The binder covered a patch of beta strands and bordering loops on the acyl-coenzyme A thioesterase THEM4 from Actinomycetes. This surface mixed long arginine side chains with valine, threonine and a few acidic residues. Against it lay a 64-residue helical minibinder. All structures and outcomes described here are computational predictions, not experimental measurements.

Target: MTATLPWAGTEHHCFGCSPDNPSGLRLEFTDDGDTLSAEFELDHHYESYPGVVHGGILAVICDETMGNLIVLRLGVPALTTSMRTRYVGVVRVGQPYRCVARAVTGGELVRASAEILDAHGEIVGTATATYKPQRSAA

Starting binder: SADMTKDEFKDLVDQAEREGASTGDLQAIIRIYLFDSDDYVYYVRLTANMSQDELFEVMRKLAQ

Co-folded model of the target and the binder:
Amino acid sequence: MTATLPWAGTEHHCFGCSPDNPSGLRLEFTDDGDTLSAEFELDHHYESYPGVVHGGILAVICDETMGNLIVLRLGVPALTTSMRTRYVGVVRVGQPYRCVARAVTGGELVRASAEILDAHGEIVGTATATYKPQRSAA
Amino acid sequence: SADMTKDEFKDLVDQAEREGASTGDLQAIIRIYLFDSDDYVYYVRLTANMSQDELFEVMRKLAQ
């Protein structure tokens, strides 16, 4: 089930998800209620060492997946306040992967986690982050 | 982990029990709490198919 974000149909250039950013990743998300996920396969333009996807690009994918899950749950934008990543495997150019995010919502600060899975379901990367929802002042 | 202290974890577990939190929400709490653990990947795999009751059992042990 493709997720519909609050800014869908408006012009924007988010590096992670905008279909209109020619330099971006153009991620599409699937929402299953408890998780948000994105499938991706990146070409050599996103490499660090030859054939190896740059860890910074993987961090964007994790941040987008976690952040968009929070936006979908809360109905307001949310700003990343911290993020940490751990790379336990290598993500390779031209191979399919999936990022899956979960969140713990409530209060002023929201927490999330993400995993990057290879085609066999093995974890190759992980992330955790905190987000601040942009709620209207009370 | 650096993002969740043991006291915060205990509070979230208690809240989740009162509210009847989903398995996905319980998995999120565990993953965020254990992010810095050397056993993180093991726990992610262990808990992936657990029931709500099994997840609470793991959480209570982690809270000790």

Each mutant was made from the parent sequence, the best design at that point, and compared with it.

## Mutant 1: a loop phenylalanine

F35L replaced a binder ring that lay across target residues Arg84 to Arg86 and Thr126 to Thr128, while its backbone hydrogen-bonded to Arg86. The mutant ranked far worse, with no reliable bound arrangement. Leucine, although also hydrophobic, may have fitted this largely polar patch poorly.

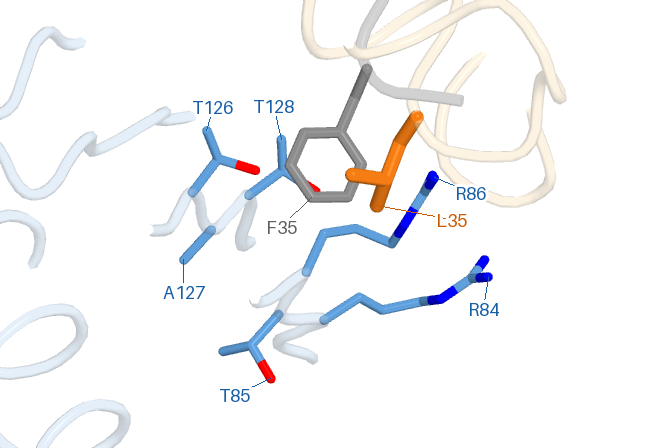
F35L beside target Arg84, Arg86 and Thr128, with the old side chain gray, the new one orange and target residues blue. These views use one predicted model apiece and draw its polar contacts as dashes; the discussion ignores those that don't recur across predictions.

## Mutant 2: helices 2 and 3

A28E changed a binder alanine resting on target Arg102 and Ala103, and V44Y a valine touching target Ile123. The predicted effect was strongly negative. The model found no dependable placement, perhaps because one or both larger side chains lacked room.

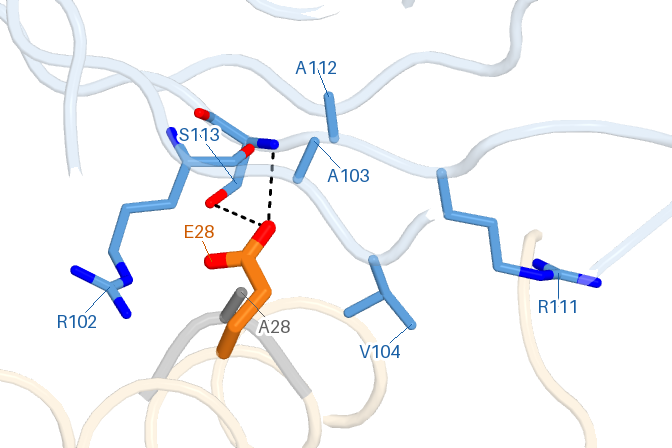
A28E beside target Arg102, Ala103 and Val104.

## Mutant 3: positions 12 and 22

Binder Leu12 packed against target Val104, and binder Ser22 hydrogen-bonded to target Asp34. With L12Y and S22A, the mutant was much less likely to bind, by the model. Its position was uncertain, so added bulk and a missing hydroxyl remained equally possible causes.

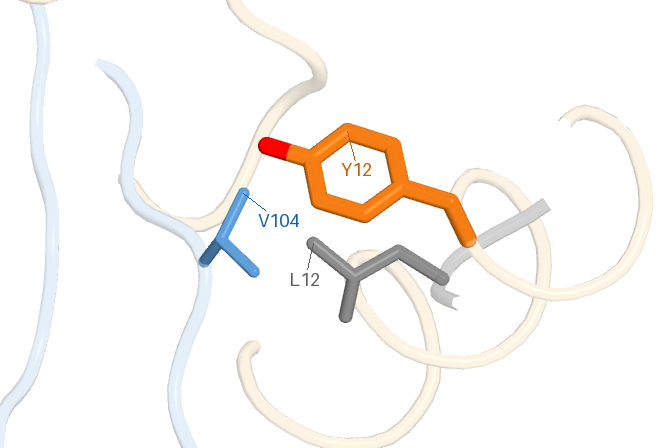
L12Y near target Val104, with the mutant laid onto the parent's pose.

## Mutant 4: a change in each helix

E8Y, A28W and Y40S altered the binder's salt bridge to target Arg111, its alanine against target Arg102, and its tyrosine that hydrogen-bonded to target Glu115 and touched Thr126. Together they were expected to hurt badly. No convincing complex emerged, and blame could not be divided among them.

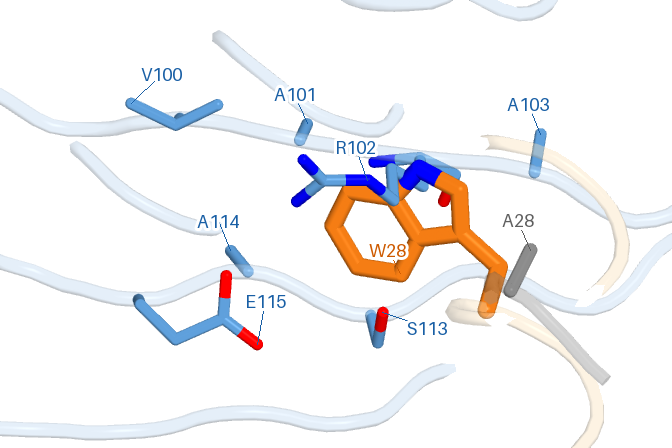
A28W near target Arg102, Ala103 and Ser113, with the mutant laid onto the parent's pose.

## Mutant 5: positions 28 and 45

A28M lengthened the binder side chain facing target Arg102 and Ala103, while R45E reversed a charge paired with target Glu122. The mutant ranked far worse and could not be placed with confidence. Crowding or repulsion between acids might have been responsible.

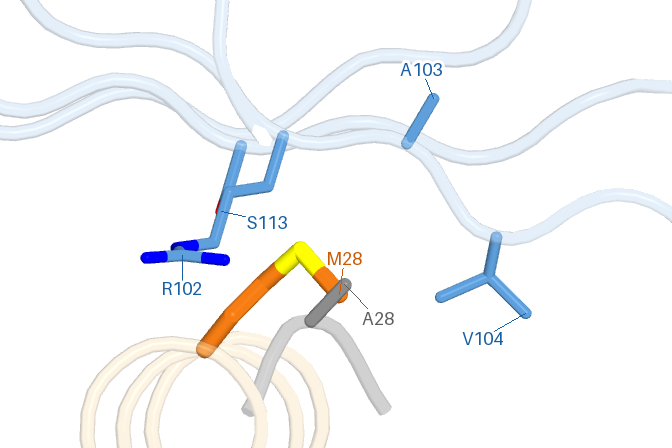
A28M beside target Arg102, Ala103 and Val104.

## Mutant 6: the end of helix 2

R31Q removed a binder arginine that paired with target Glu115 but lay near the like-charged Arg102. I32L altered the contact with target Val104, Arg111 and Ala112, and F35S removed the loop's ring. The ranking was essentially unchanged, and the parent sequence stayed.

Gln31 hydrogen-bonded to target Ser113, Leu32 additionally reached Thr128, and Ser35 touched Thr128 while keeping the backbone bond to Arg86. Contacts also shifted near the binder's N-terminus. The ring was evidently dispensable in this combination.

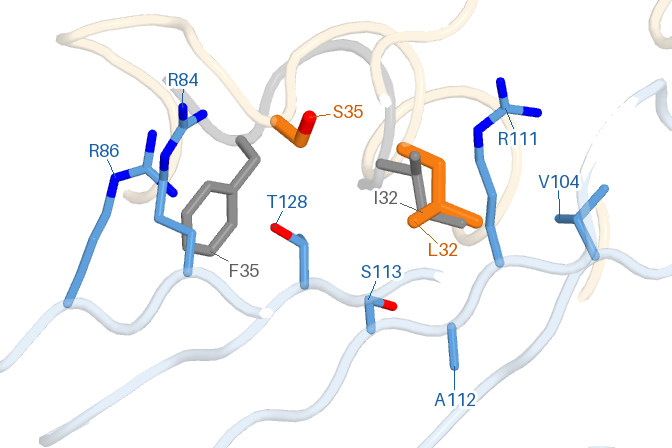
F35S and I32L near target Arg86, Val104, Arg111 and Thr128.

## Mutant 7: position 28 alone

A28M by itself replaced the binder's methyl group against target Arg102 and Ala103. The predicted effect was severely negative, again without a credible complex. This change could therefore account for mutant 5. Helix 2 probably lay too close to the target here for a long side chain, which also fitted the glutamate and tryptophan results.

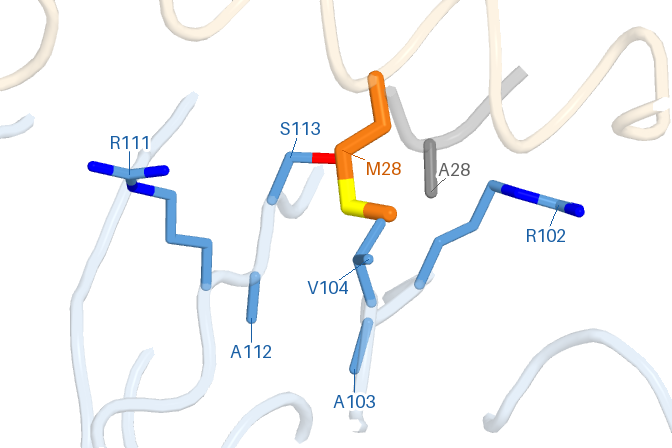
A28M beside target Arg102, Ala103, Val104 and Ser113.

## Mutant 8: positions 24 and 41

G24A added a methyl group where the binder only grazed target Asp34 and Arg102, and V41L enlarged a residue touching target Ile123. The mutant ranked better and became the parent sequence. Ala24 packed against Asp34, and Leu41 reached target Val88 as well as Ile123. Either may have filled spare space, and alanine also favors a helix more than glycine does.

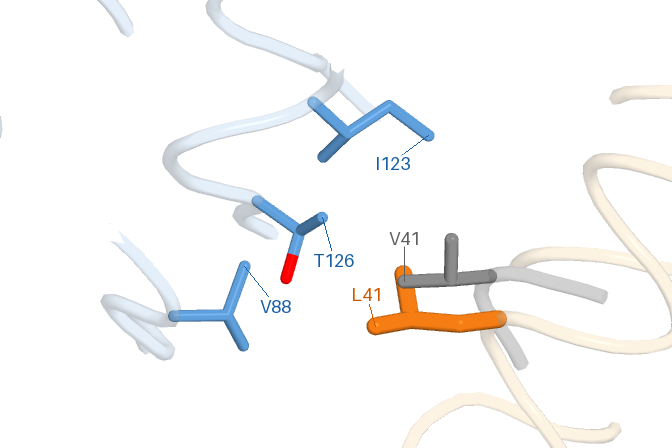
V41L beside target Val88, Ile123 and Thr126.

## Mutant 9: an aspartate in helix 2

D25F removed the binder's salt bridge to target Arg73. By the model, this mutant was more likely to bind, and it was carried forward. Phe25 settled against target Val104, and binder Arg31 gained contact with target Ser113. A short, charged aspartate may have suited the neighborhood of Val104 poorly, despite its ion pair.

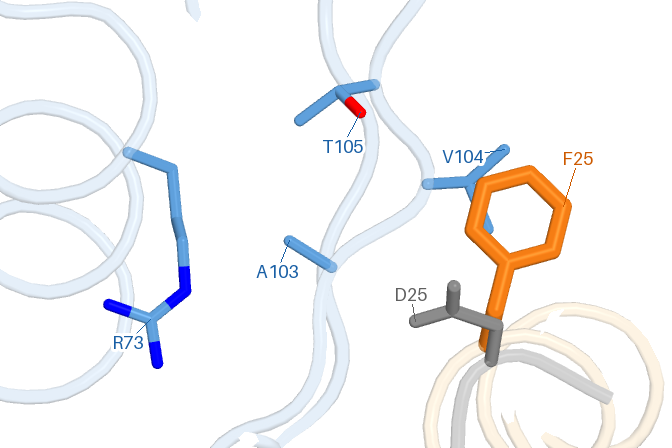
D25F near target Arg73, Val104 and Thr105.

## Mutant 10: two polar replacements

L12K changed the binder leucine on target Val104, and F35Q the ring spanning the target's Arg86 and Thr128 strands. The pair was expected to hurt. Lys12 still touched Val104, and Gln35 hydrogen-bonded to Thr128 and, through backbone, to Arg84 and Arg86. However, binder Ile32 left Val104 and binder Asp3 lost its salt bridge to Arg84. The new bonds apparently did not repay the disturbance.

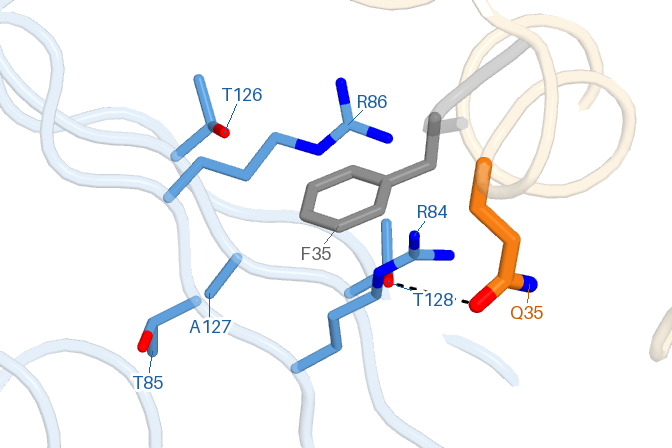
F35Q beside target Arg84, Arg86 and Thr128.

## Mutant 11: around target Arg111

A2W enlarged a binder residue that brushed target Arg84, E8R reversed the charge paired with target Arg111, and I32N replaced the isoleucine on target Val104, Arg111 and Ala112. The mutant ranked far worse. Trp2 found target Leu109, but Arg8 held no lasting contact, Asn32 lost Ala112, and binder Leu12 left Val104. Losing the ion pair and putting an amide in a hydrophobic site were both plausible costs.

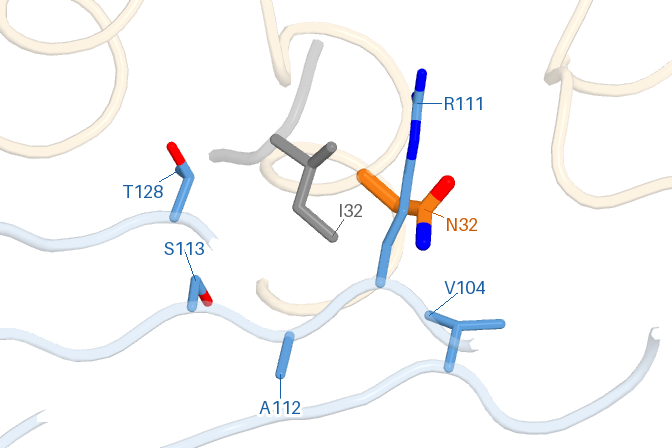
I32N beside target Val104, Arg111 and Ala112.

## Mutant 12: positions 31, 32 and 35

R31P, I32S and F35Y replaced the binder's partner for target Glu115, its isoleucine on target Val104, and its ring against target Arg86 and Thr128. Binding became much less likely, by the model, which gave no trustworthy arrangement. Proline may have distorted helix 2, although the other changes could also have contributed.

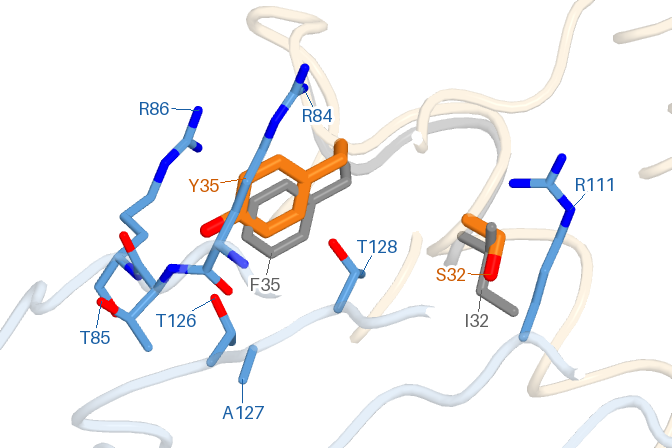
F35Y and I32S near target Arg86, Arg111 and Thr128.

## Mutant 13: the N-terminus

S1G trimmed a binder residue that scarcely reached target Arg84. D3E lengthened the acid that paired with Arg84 and made a backbone hydrogen bond to target Arg111. The predicted effect was negative. Glu3 kept both interactions and Gly1 grazed Arg111, so the contacts offered no clear explanation.

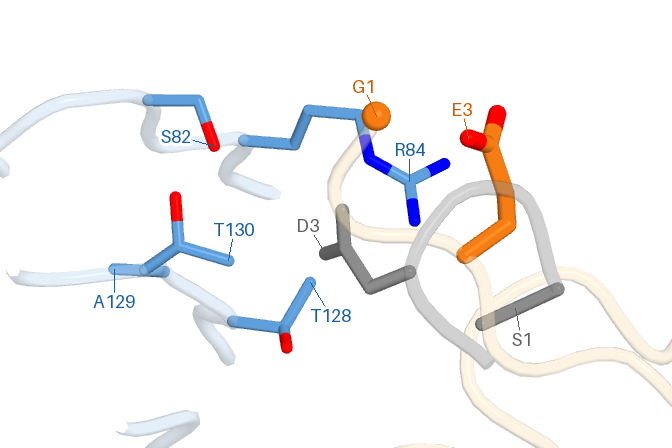
D3E and S1G near target Arg84, Thr128 and Thr130.

## Mutant 14: along helix 2

A24V enlarged the binder alanine on target Asp34, and R31K exchanged the basic residue lying among target Arg102, Ser113 and Glu115. These changes were expected to hurt greatly. Val24 reached Arg102 and Lys31 kept the salt bridge to Glu115, but binder Gln27 lost its hydrogen bond to Arg102 and binder Ala28 left target Ala103. The branched valine may have unsettled the close fit of the helix.

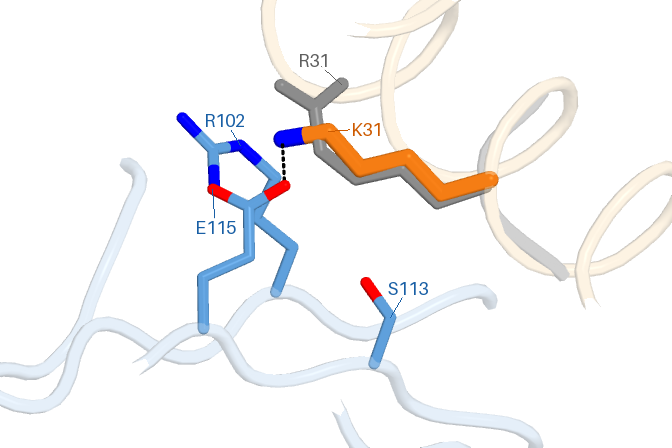
R31K among target Arg102, Ser113 and Glu115.

## Mutant 15: two loop residues

D3H removed the binder acid paired with target Arg84, and F35V replaced the ring beside that arginine. The mutant ranked far worse. His3 hydrogen-bonded to Arg84 but lost the salt bridge and the backbone bond to target Arg111. Val35 retained only the backbone bond to target Arg86 and contact with Thr128. Like leucine, valine offered this patch neither a broad ring nor a polar group, though its share of the loss was unknown.

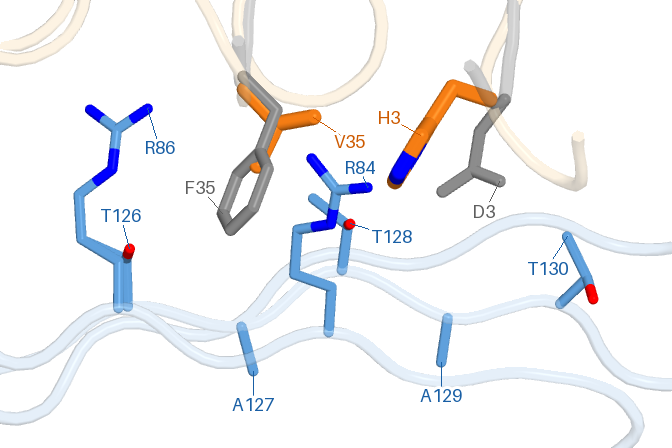
F35V and D3H near target Arg84, Arg86 and Thr128.

## Mutant 16: position 31 alone

R31A removed the binder's salt bridge to target Glu115 and its contacts with target Arg102 and Ser113. The predicted effect was neutral, and the parent sequence was retained. Ala31 only skimmed Ser113. Binder Ala24 gained Arg102 and binder Val44 gained Glu115, while binder Ile32 left target Val104. The arginine's attraction to Glu115 may have been offset by repulsion from Arg102.

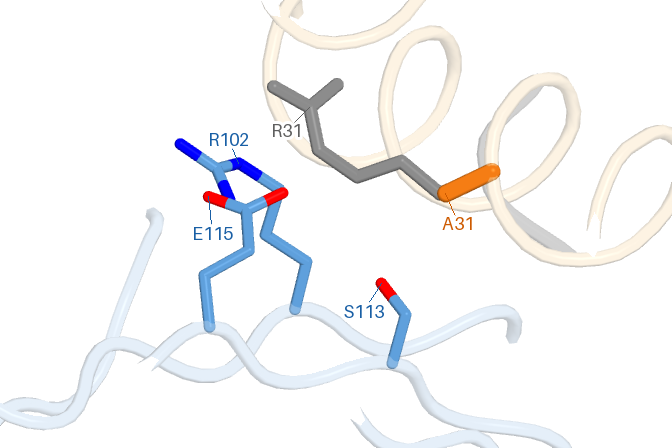
R31A among target Arg102, Ser113 and Glu115.

## Mutant 17: positions 25, 31 and 35

F25E replaced the binder ring on target Val104, R31A removed the partner of target Glu115, and F35T replaced the ring over target Arg86 and Thr128. The mutant ranked better and became the parent sequence.

Glu25 and Ala31 made only glancing contacts. Thr35 kept the backbone bond to Arg86, and both packed against and hydrogen-bonded to Thr128. Binder Met4, Leu12 and Ala24 gained target Arg111, Gly106 and Arg102, respectively, although some contacts went, including the salt bridge from binder Asp3 to target Arg84. A small hydroxyl side chain may have suited position 35, as in mutant 6, but no single change could be credited.

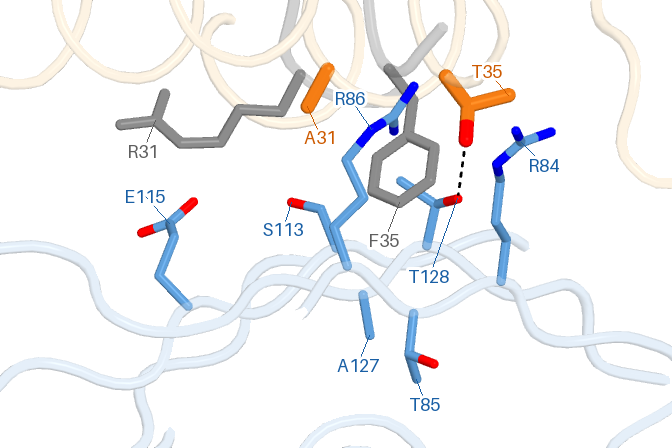
F35T and R31A near target Arg86, Ser113, Glu115 and Thr128.

## Mutant 18: positions 8 and 40

E8Q neutralized the binder's partner for target Arg111, and Y40F removed the hydroxyl from a ring lying on target Arg86, Thr126 and Thr128. By the model, the mutant was less likely to bind. Phe40 preserved that packing, whereas Gln8 hardly reached Arg111 and binder Leu12 left target Gly106. The missing salt bridge seemed the likelier cause.

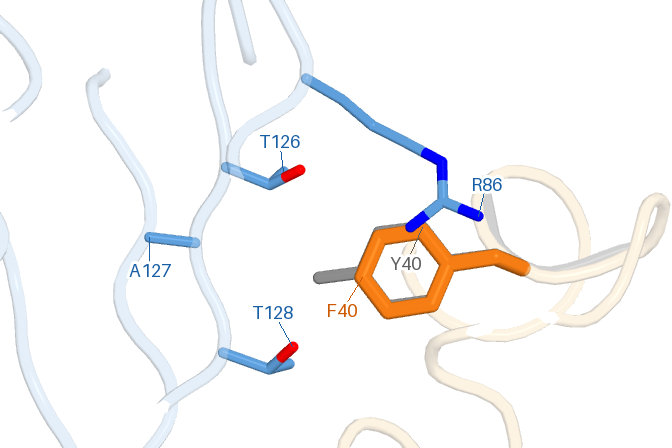
Y40F against target Arg86, Thr126 and Thr128.

## Mutant 19: positions 8 and 37

E8Q again removed the charge paired with target Arg111, now with S37E, at a binder serine that made a backbone hydrogen bond to target Arg86. The predicted effect was strongly negative. Glu37 touched Arg86 without that bond, Gln8 only grazed Arg111, and binder Asp3 and Met4 lost Arg111 too. Weakening the attachments to both arginines may have compounded the cost.

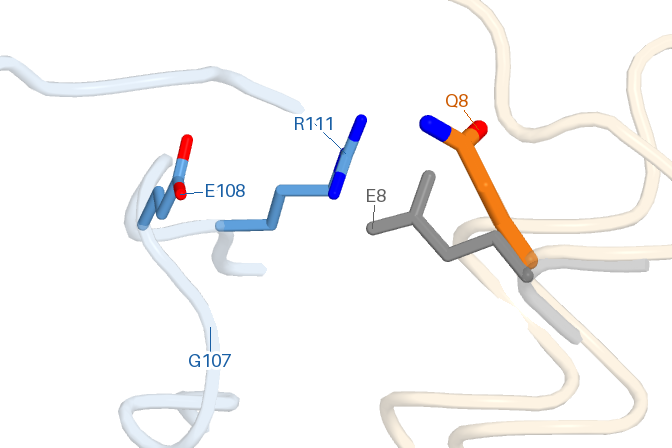
E8Q near target Gly107, Glu108 and Arg111.

## The resulting design

Mutant 17 was the best overall. It carried G24A, D25E, R31A, F35T and V41L, ranked far better than the starting binder, and had a confidently predicted interface.

Final binder: SADMTKDEFKDLVDQAEREGASTAELQAIIAIYLTDSDDYLYYVRLTANMSQDELFEVMRKLAQ

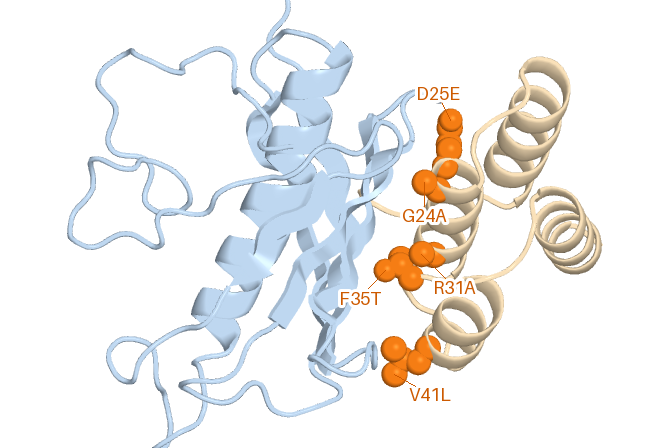
The final complex, with the target pale blue, the binder pale orange and side chains that differ from the start as orange spheres.

The predictions favored a binder that approached target Arg102 closely, with alanines at positions 24 and 28 and Gln27 supplying a hydrogen bond. Binder Leu12, Ile29 and Ile32 gave hydrophobic cover to target Val104, while Tyr40 and Leu41 covered target Thr126 and Val88. Acids at binder positions 8 and 36 paired with target Arg111 and Arg84, and every mutant lacking Glu8 ranked lower, though always with other changes present. Binder residues 35 and 37 held target Arg86 through backbone hydrogen bonds, and position 35 accommodated phenylalanine or, in combination with other changes, serine or threonine.

Salt bridges to target Arg73 and Glu115 appeared unnecessary. The clearest things to avoid, by the model, were a long side chain at binder position 28 and leucine at 35. With less certainty, the predictions also disfavored valine at 24 or 35, proline within helix 2, and polar replacements at 12 and 32.